Interviewer: The target is a CBS domain protein from Salinisphaera: MSNATRARVADIMTRGVLSLRDDQTLFEVRELMGEHQIRNVPILDDTGRPIGLATQKNVLREVLTVTDQHGYAQLDHHLAQIPLSQVLEPDFNTVSSDTPLVEAGRLLLNYRQVSLPVVDDGTLVGILSLVDYVRVFVDRLEAEELSLA

The starting minibinder is: MSASLEPIRDDAGRPGVVLKIERGRKAYYAEIISDDPEELRENAMNALRFFDEETRARVERLFAQ

In silico complex, binder last:
């Protein structure tokens, strides 16, 4: 068995993950995604449990719908009236920090989900995306180049 | 802009913090579970890696208290 088969989500996941609450609004998620280059935002309930994922695709669709209905005037006001509960992706996959990376990678590939919230015992502990896999692969290649010098 | 750290425990009793950032009508959260103060700080700062220097400095000072 290779080292890749034994590797776990915790080994490469992004720690320190921004989130929003389900009573927050489309305004806040649009601002977070646009200002800070965040493409998927976990949504938590008032006990801190992840209950959904706001995706860039779904948020963009809703913003365009609002713009079509109301125009650009007062757009921020209209976005602030739309709770995140209306834009959540409730059927989202999660993994645990102990999930093998092969298994998590297959979920990313098969379900076209851009990122996977990492949840241990109901607590959001990280987020895993294809970027995390690419980063690790690039770091490995760079390390191999140095060892051949 | 305001920032706060609130101590929490998860369902298994593990300690951590909730970082809350407020900017006008906007609020952002990061939950971090760890008993290591340095890990708490590192993960909080990573959550804010794309934020402006003023916000990052404000949060850094919360951990220095």
């Amino acid at each position: 068995m290779s080292n890749a088969t034994r590797a776990r989500v915790a080994d490469i996941m992004t720690r320190g993950v921004l989130s929003l609450r389900d009573d927050q609004t489309l305004f806040e998620v649009r601002e977070l995604m646009g200002e800070h280059q965040i493409r998927n935002v976990p949504i938590l309930d008032d006990t801190g449990r992840p209950i959904g994922l706001a995706t860039q695709k779904n948020v963009l669709r809703e913003v365009l719908t609002v713009t079509d209905q109301h125009g650009y005037a007062q757009l921020d006001h209209h976005l602030a009236q739309i709770p995140l509960s209306q834009v959540l992706e409730p059927d989202f996959n999660t993994v645990s920090s102990d999930t093998p990376l092969v298994e998590a990678g297959r979920l990313l590939l098969n379900y076209r989900q851009v990122s996977l919230p990492v949840v241990d015992d109901g607590t959001l502990v990280g987020i895993l995306s294809l970027v995390d896999y690419v980063r690790v692969f690039v770091d490995r290649l760079e390390a191999e180049e140095l060892s051949l010098a | 802009m305001s920032a706060s750290l609130e101590p929490i425990r998860d369902d298994a009793g593990r300690p951590g913090v909730v970082l809350k950032i407020e900017r006008g009508r906007k609020a952002y959260y990061a939950e971090i579970i760890s008993d290591d103060p340095e890990e708490l700080r590192e993960n909080a700062m990573n959550a804010l890696r794309f934020f402006d220097e003023e916000t990052r400095a404000r949060v850094e000072r919360l951990f220095a208290q």

All structures and binding outcomes here are computed predictions, not measurements.

Quick sanity check on R49E in the binder: gain, loss, or wash?

Designer: A large predicted loss. The binder's Arg49 sits in a loop and only grazes the target's Thr14 and Gly16, yet with glutamate there the binder has no reliable placement. Reversing the charge may matter, but such light contacts don't explain the size of the drop.

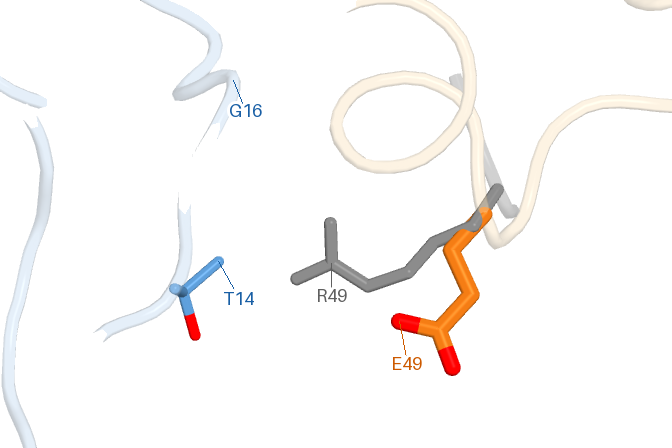
R49E near target Thr14 and Gly16, with the old side chain gray, the new one orange and target residues blue. Dashes in these pictures mark polar contacts in a single prediction; only those that persist from model to model count as bonds in the text.

Interviewer: Does the Y28I variant bind more tightly than the reference, our best design so far?

Designer: No, predicted binding is far weaker. Tyr28, on the binder's third strand, rests against the target's Leu20 and Leu32. With isoleucine, no convincing complex forms. The shorter, branched side chain probably can't cover those leucines as the ring does.

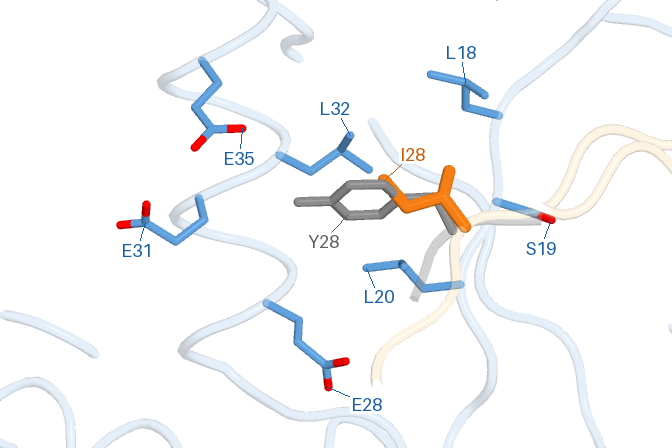
Y28I among target residues including Leu18, Leu20, Leu32 and Glu35.

Interviewer: Would Y29F be a step backward?

Designer: No, the prediction is more like standing still. Either ring on this third-strand residue lies against the target's Arg21, and the backbone hydrogen bonds to its Ser19 persist, so the hydroxyl looks dispensable. The starting design remains the reference.

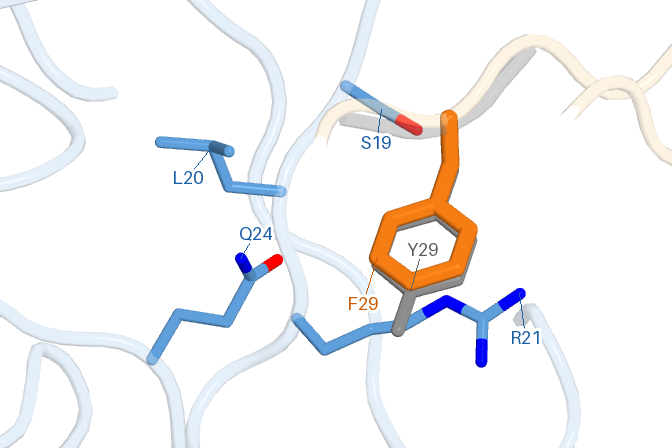
Y29F beside target Ser19, Leu20, Arg21 and Gln24.

Interviewer: Hypothetically, would K26R/R49L make binding worse or better?

Designer: Much worse, as modelled. Lys26, on the third strand, lies against the target's Phe27, Glu28 and Glu31 and forms salt bridges with its Glu31 and Glu35. With both that lysine and the lightly engaged binder Arg49 replaced, the binder can't be placed with confidence. Either swap could be responsible.

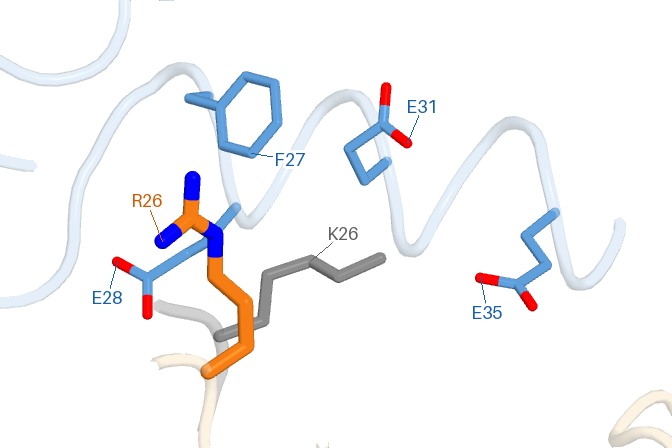
K26R beside target Phe27, Glu28, Glu31 and Glu35.

Interviewer: Does R23K/E31Q represent an improvement in binding?

Designer: Yes, a predicted improvement, and it becomes the reference. The binder's Glu31, on the third strand, only skims the target, whereas Gln31 sits against target Leu44 and hydrogen bonds to the backbone of Gly48 and Leu124. An amide can donate hydrogen bonds that a carboxylate cannot, which may explain the gain. However, Lys23 on the second strand also gives up arginine's faint contact with target Glu35 and His36, so neither swap is isolated.

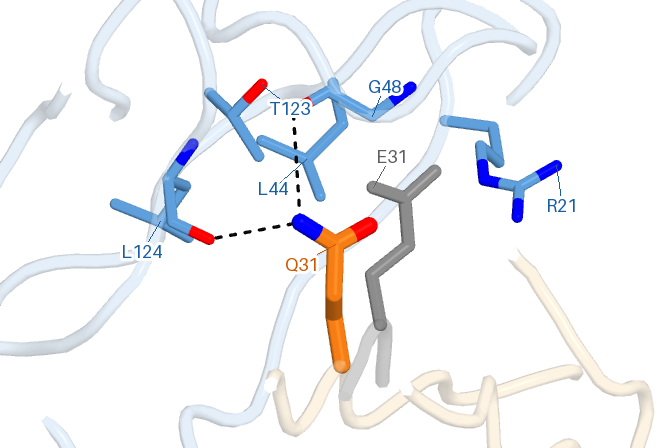
E31Q with target Arg21, Leu44, Gly48, Thr123 and Leu124.

Interviewer: Would K26R/Y29N bind weaker than the reference, or stronger?

Designer: Weaker, the predictions say. Arg26 keeps both salt bridges but no longer leans on target Glu28. Asn29 keeps the backbone pairing with target Ser19 but loses the ring's contact with Arg21. The binder's Gln31 also lets go of target Leu44 and Gly48. Lost packing is a plausible cause, though the swaps can't be separated.

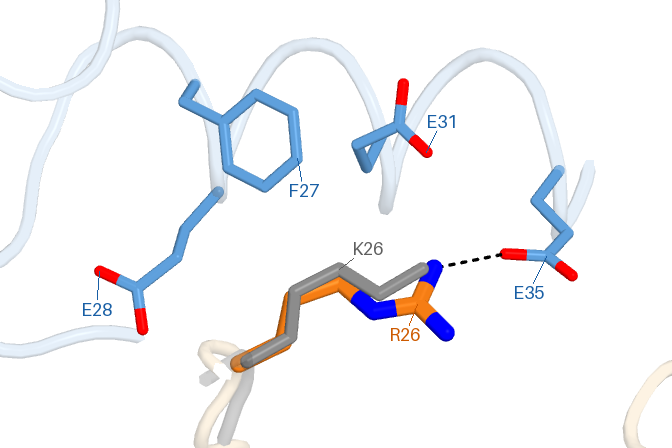
K26R with target Phe27, Glu28, Glu31 and Glu35.

Interviewer: Quick check on I32L: gain, loss, or wash?

Designer: A predicted wash, so it isn't kept. The binder's Ile32, on the third strand, just brushes target Arg15 and Gly16, and leucine brushes only Gly16. One hydrophobic side chain replaces another at the margin of the interface.

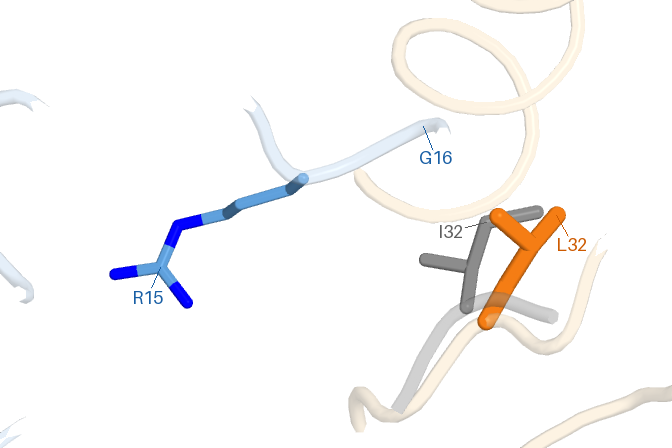
I32L near target Arg15 and Gly16.

Interviewer: Does the D10N variant bind more tightly than the reference?

Designer: Yes, it is predicted to, and it becomes the new reference. On the first strand, Asp10 touches target Thr123, while Asn10 lies against target Asp121. The binder's neighboring Asp11 and Ala12 settle onto Asp121 too, with Asp11 making a backbone-to-backbone hydrogen bond. Removing a negative charge probably lets this loop approach the acidic residue, outweighing the loss of binder Arg14's salt bridge to it.

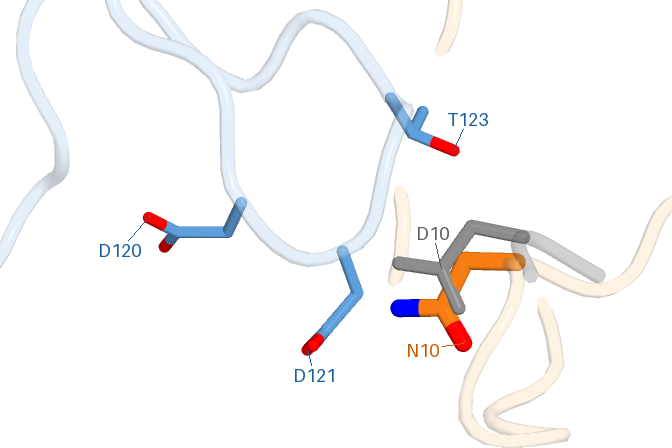
D10N beside target Asp120, Asp121 and Thr123.

Interviewer: Would A47W be a step backward for this binder?

Designer: Yes, computed binding worsens sharply. Ala47, on the first helix, fits against the target's Gly16 and Leu18. With tryptophan, no dependable binding arrangement emerges, most likely because a space suited to a methyl group can't take an indole.

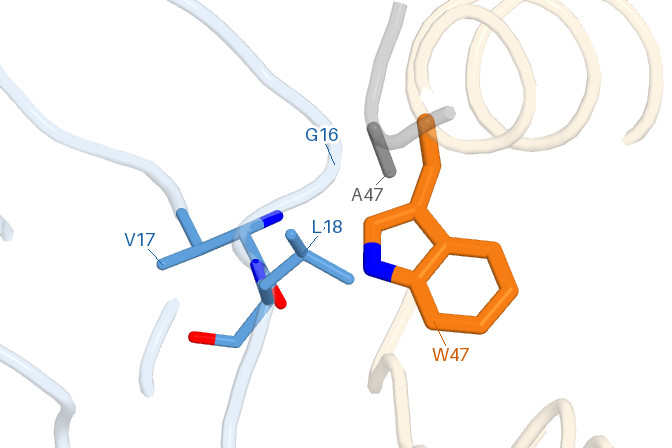
A47W with target Gly16, Val17 and Leu18.

Interviewer: Would N43Q/F50L make the binder worse or better?

Designer: Neither, by prediction, and the reference stands. On the first helix, Gln43 keeps asparagine's contact with target Arg15 and adds a hydrogen bond to the backbone of Gly16. In the following loop, Leu50 scarcely reaches target His36 and Gln37, which Phe50 lies against. A gain and a loss may be cancelling.

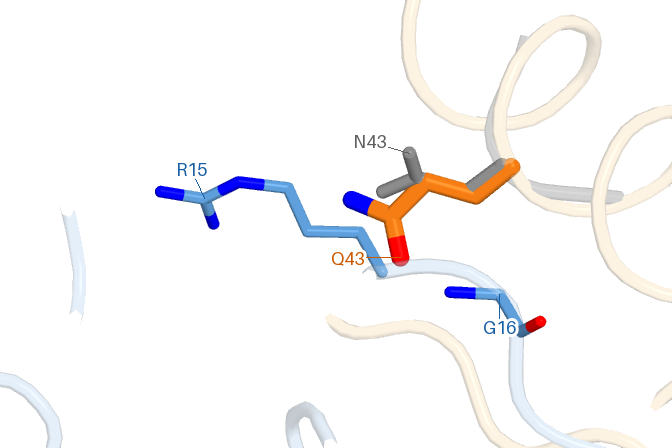
N43Q beside target Arg15 and Gly16.

Interviewer: Is N10K/K26E/Y29F an improvement?

Designer: No, a predicted regression. Glu26 loses both of lysine's salt bridges and puts a negative charge near target Glu31. Lys10 finds no lasting contact, and the binder's Asp11 loses its hold on target Asp121 and Arg49. Phe29 keeps tyrosine's contacts, so the other two swaps are the likelier causes.

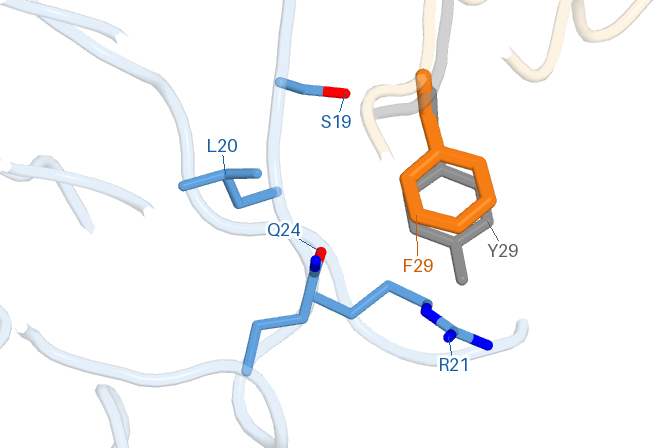
Y29F with target Ser19, Leu20, Arg21 and Gln24.

Interviewer: Would K23R/Y29F/I32L bind weaker than the reference, or stronger?

Designer: Stronger, as predicted, and all three swaps carry forward. The contacts hardly explain it. The restored Arg23 grazes target His36 as lysine does, Phe29 keeps tyrosine's partners, and the binder's Leu32 just reaches target Gly16. Its Gln31 regains a hydrogen bond to the backbone of target Leu124 while losing some packing against Gly48. Y29F and I32L are each neutral alone on earlier references, so no single swap earns the credit.

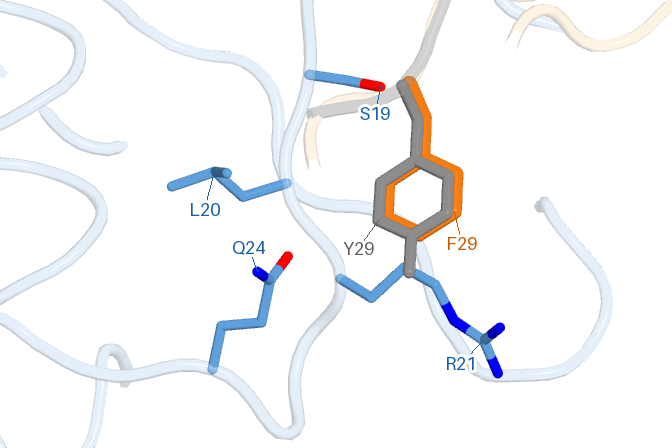
Y29F near target Ser19, Leu20, Arg21 and Gln24.

Interviewer: A sanity check on A12Y/F29Y: gain, loss, or wash?

Designer: A large loss in predicted binding. Tyr12 still touches target Asp121 as alanine does, but the binder's Asn10 and Asp11 come away from it. Tyr29 makes the same contacts as phenylalanine. Bulk at position 12 may displace the loop, though this pair doesn't prove it.

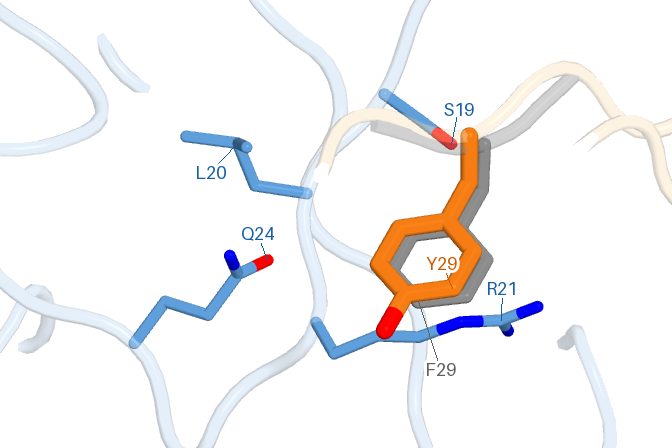
F29Y beside target Ser19, Leu20, Arg21 and Gln24.

Interviewer: Does Q31L bind the target more tightly than the reference?

Designer: No, modelled binding is much weaker. Gln31 nestles against target Leu44 and Thr123 and hydrogen bonds to the backbone of Gly48 and Leu124. Leucine's side chain can't make those bonds and only skims the site, and binder Asn10 and Asp11 also lose target Asp121. This spot seems to need a hydrogen bond donor, which would fit glutamate's faint contacts here too.

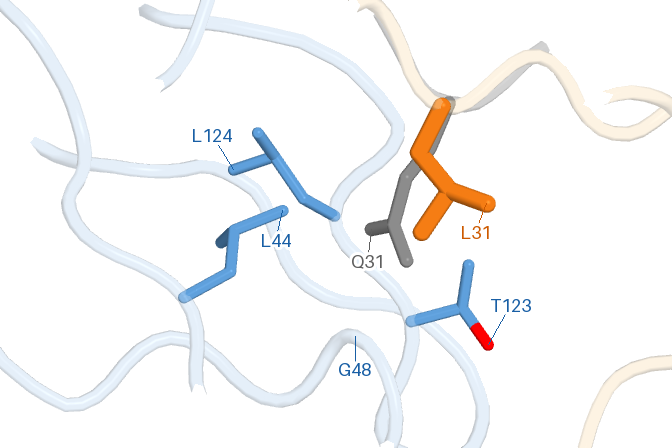
Q31L with target Leu44, Gly48, Thr123 and Leu124.

Interviewer: Would F29W/R49T be a step backward?

Designer: Yes, predicted binding falls a long way. Trp29 actually adds contacts, lying against target Ser19 and Leu20 as well as Arg21 and hydrogen bonding to Gln24. Thr49 loses only a light touch on target Thr14 and Gly16. The contacts don't account for the result, though this and both earlier variants replacing binder Arg49 fare very badly.

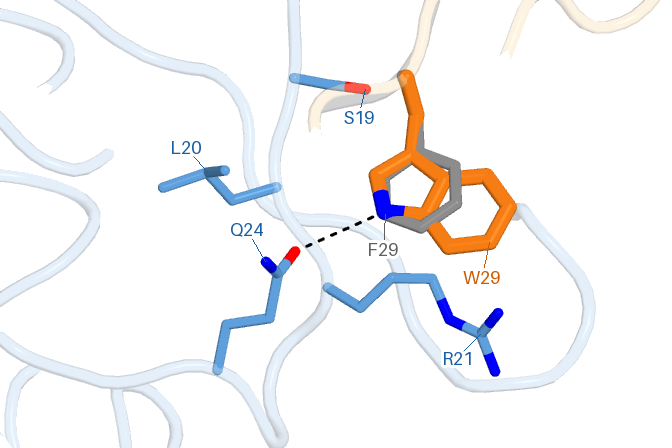
F29W beside target Ser19, Leu20, Arg21 and Gln24.

Interviewer: Hypothetically, would A27E make binding worse or better?

Designer: Neither, as computed, so alanine stays. This third-strand residue hydrogen bonds to target Gln24 through its backbone, which glutamate does equally well. The side chain appears to contribute little.

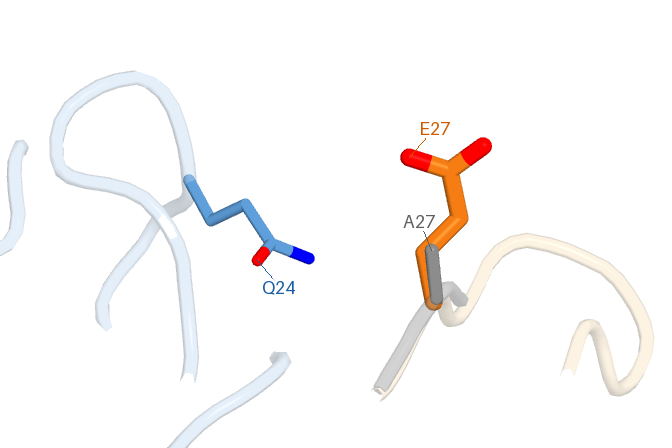
A27E near target Gln24.

Interviewer: Does N10D represent an improvement?

Designer: No, a large predicted regression. Asn10 touches target Asp121 and Thr123, whereas Asp10 keeps only Thr123. The binder's Asp11 and Ala12 also leave Asp121, breaking the backbone hydrogen bond. This mirrors D10N and supports the idea that like charges hold the loop away.

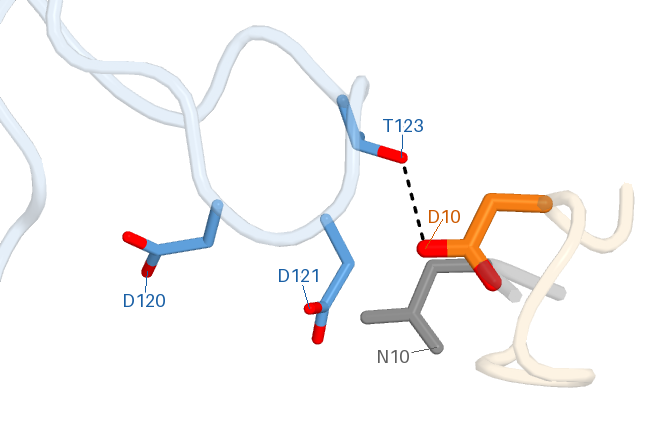
N10D with target Asp120, Asp121 and Thr123.

Interviewer: Would N10S/A12E bind weaker than the reference, or stronger?

Designer: It is expected to be far weaker. Ser10 keeps target Thr123 but loses Asp121, and Glu12 places a negative charge beside that same aspartate, where alanine sits uncharged. Binder Asp11 loses its backbone bond there, and Gln31 slips off target Leu44. Repulsion is a likely cause, but the shorter serine may contribute.

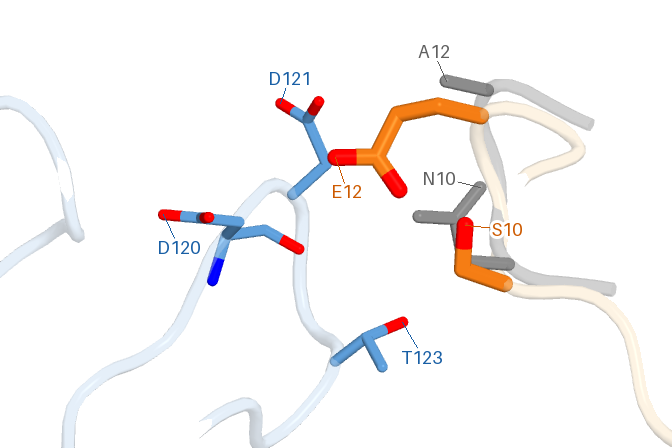
N10S/A12E beside target Asp120, Asp121 and Thr123.

Interviewer: Which design comes out best overall?

Designer: The reference established by K23R/Y29F/I32L. Since position 23 is back to arginine, it differs from the start by D10N/Y29F/E31Q/I32L. Its predicted binding is far better than the starting design's, and its interface is modelled with confidence.

Its sequence is: MSASLEPIRNDAGRPGVVLKIERGRKAYFAQLISDDPEELRENAMNALRFFDEETRARVERLFAQ

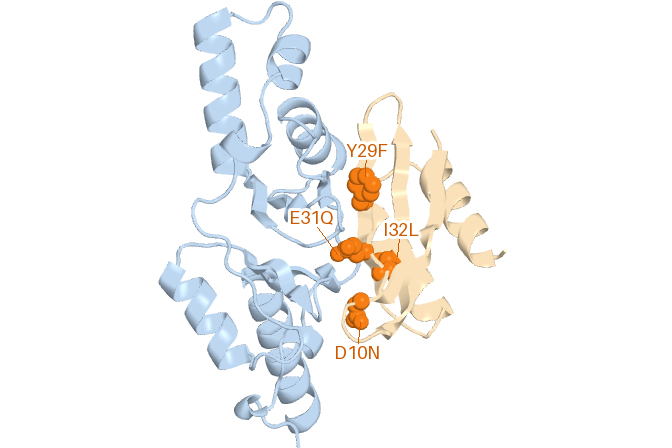
The whole final complex, with the target pale blue, the binder pale orange and the side chains of D10N/Y29F/E31Q/I32L as orange spheres.

Interviewer: So what does this target want from a binder?

Designer: The predictions favor an interface built on the binder's third strand. Lys26 supplies a positive charge for target Glu31 and Glu35, and Tyr28 covers target Leu20 and Leu32. Phenylalanine or tyrosine at 29 lies on target Arg21 while its backbone pairs with Ser19. Gln31 offers an amide to the target backbone at Gly48 and Leu124, and Ile33 meets target Thr123 and Val125.

Around that strand, they favor a neutral Asn10 and a small Ala12, apparently so that Asp11 can pair with the backbone of target Asp121 while keeping its salt bridge to target Arg49. A small Ala47 fits against target Gly16 and Leu18, and the rings of Phe50 and Phe51 rest on target His36.

They disfavor negative charge at binder positions 10 and 49, and probably at 12 and 26. They also disfavor bulk at 47 and probably at 12, and aliphatic replacements for Tyr28 or Gln31. They favor keeping the binder's Arg49 too, even though its contacts don't reveal why.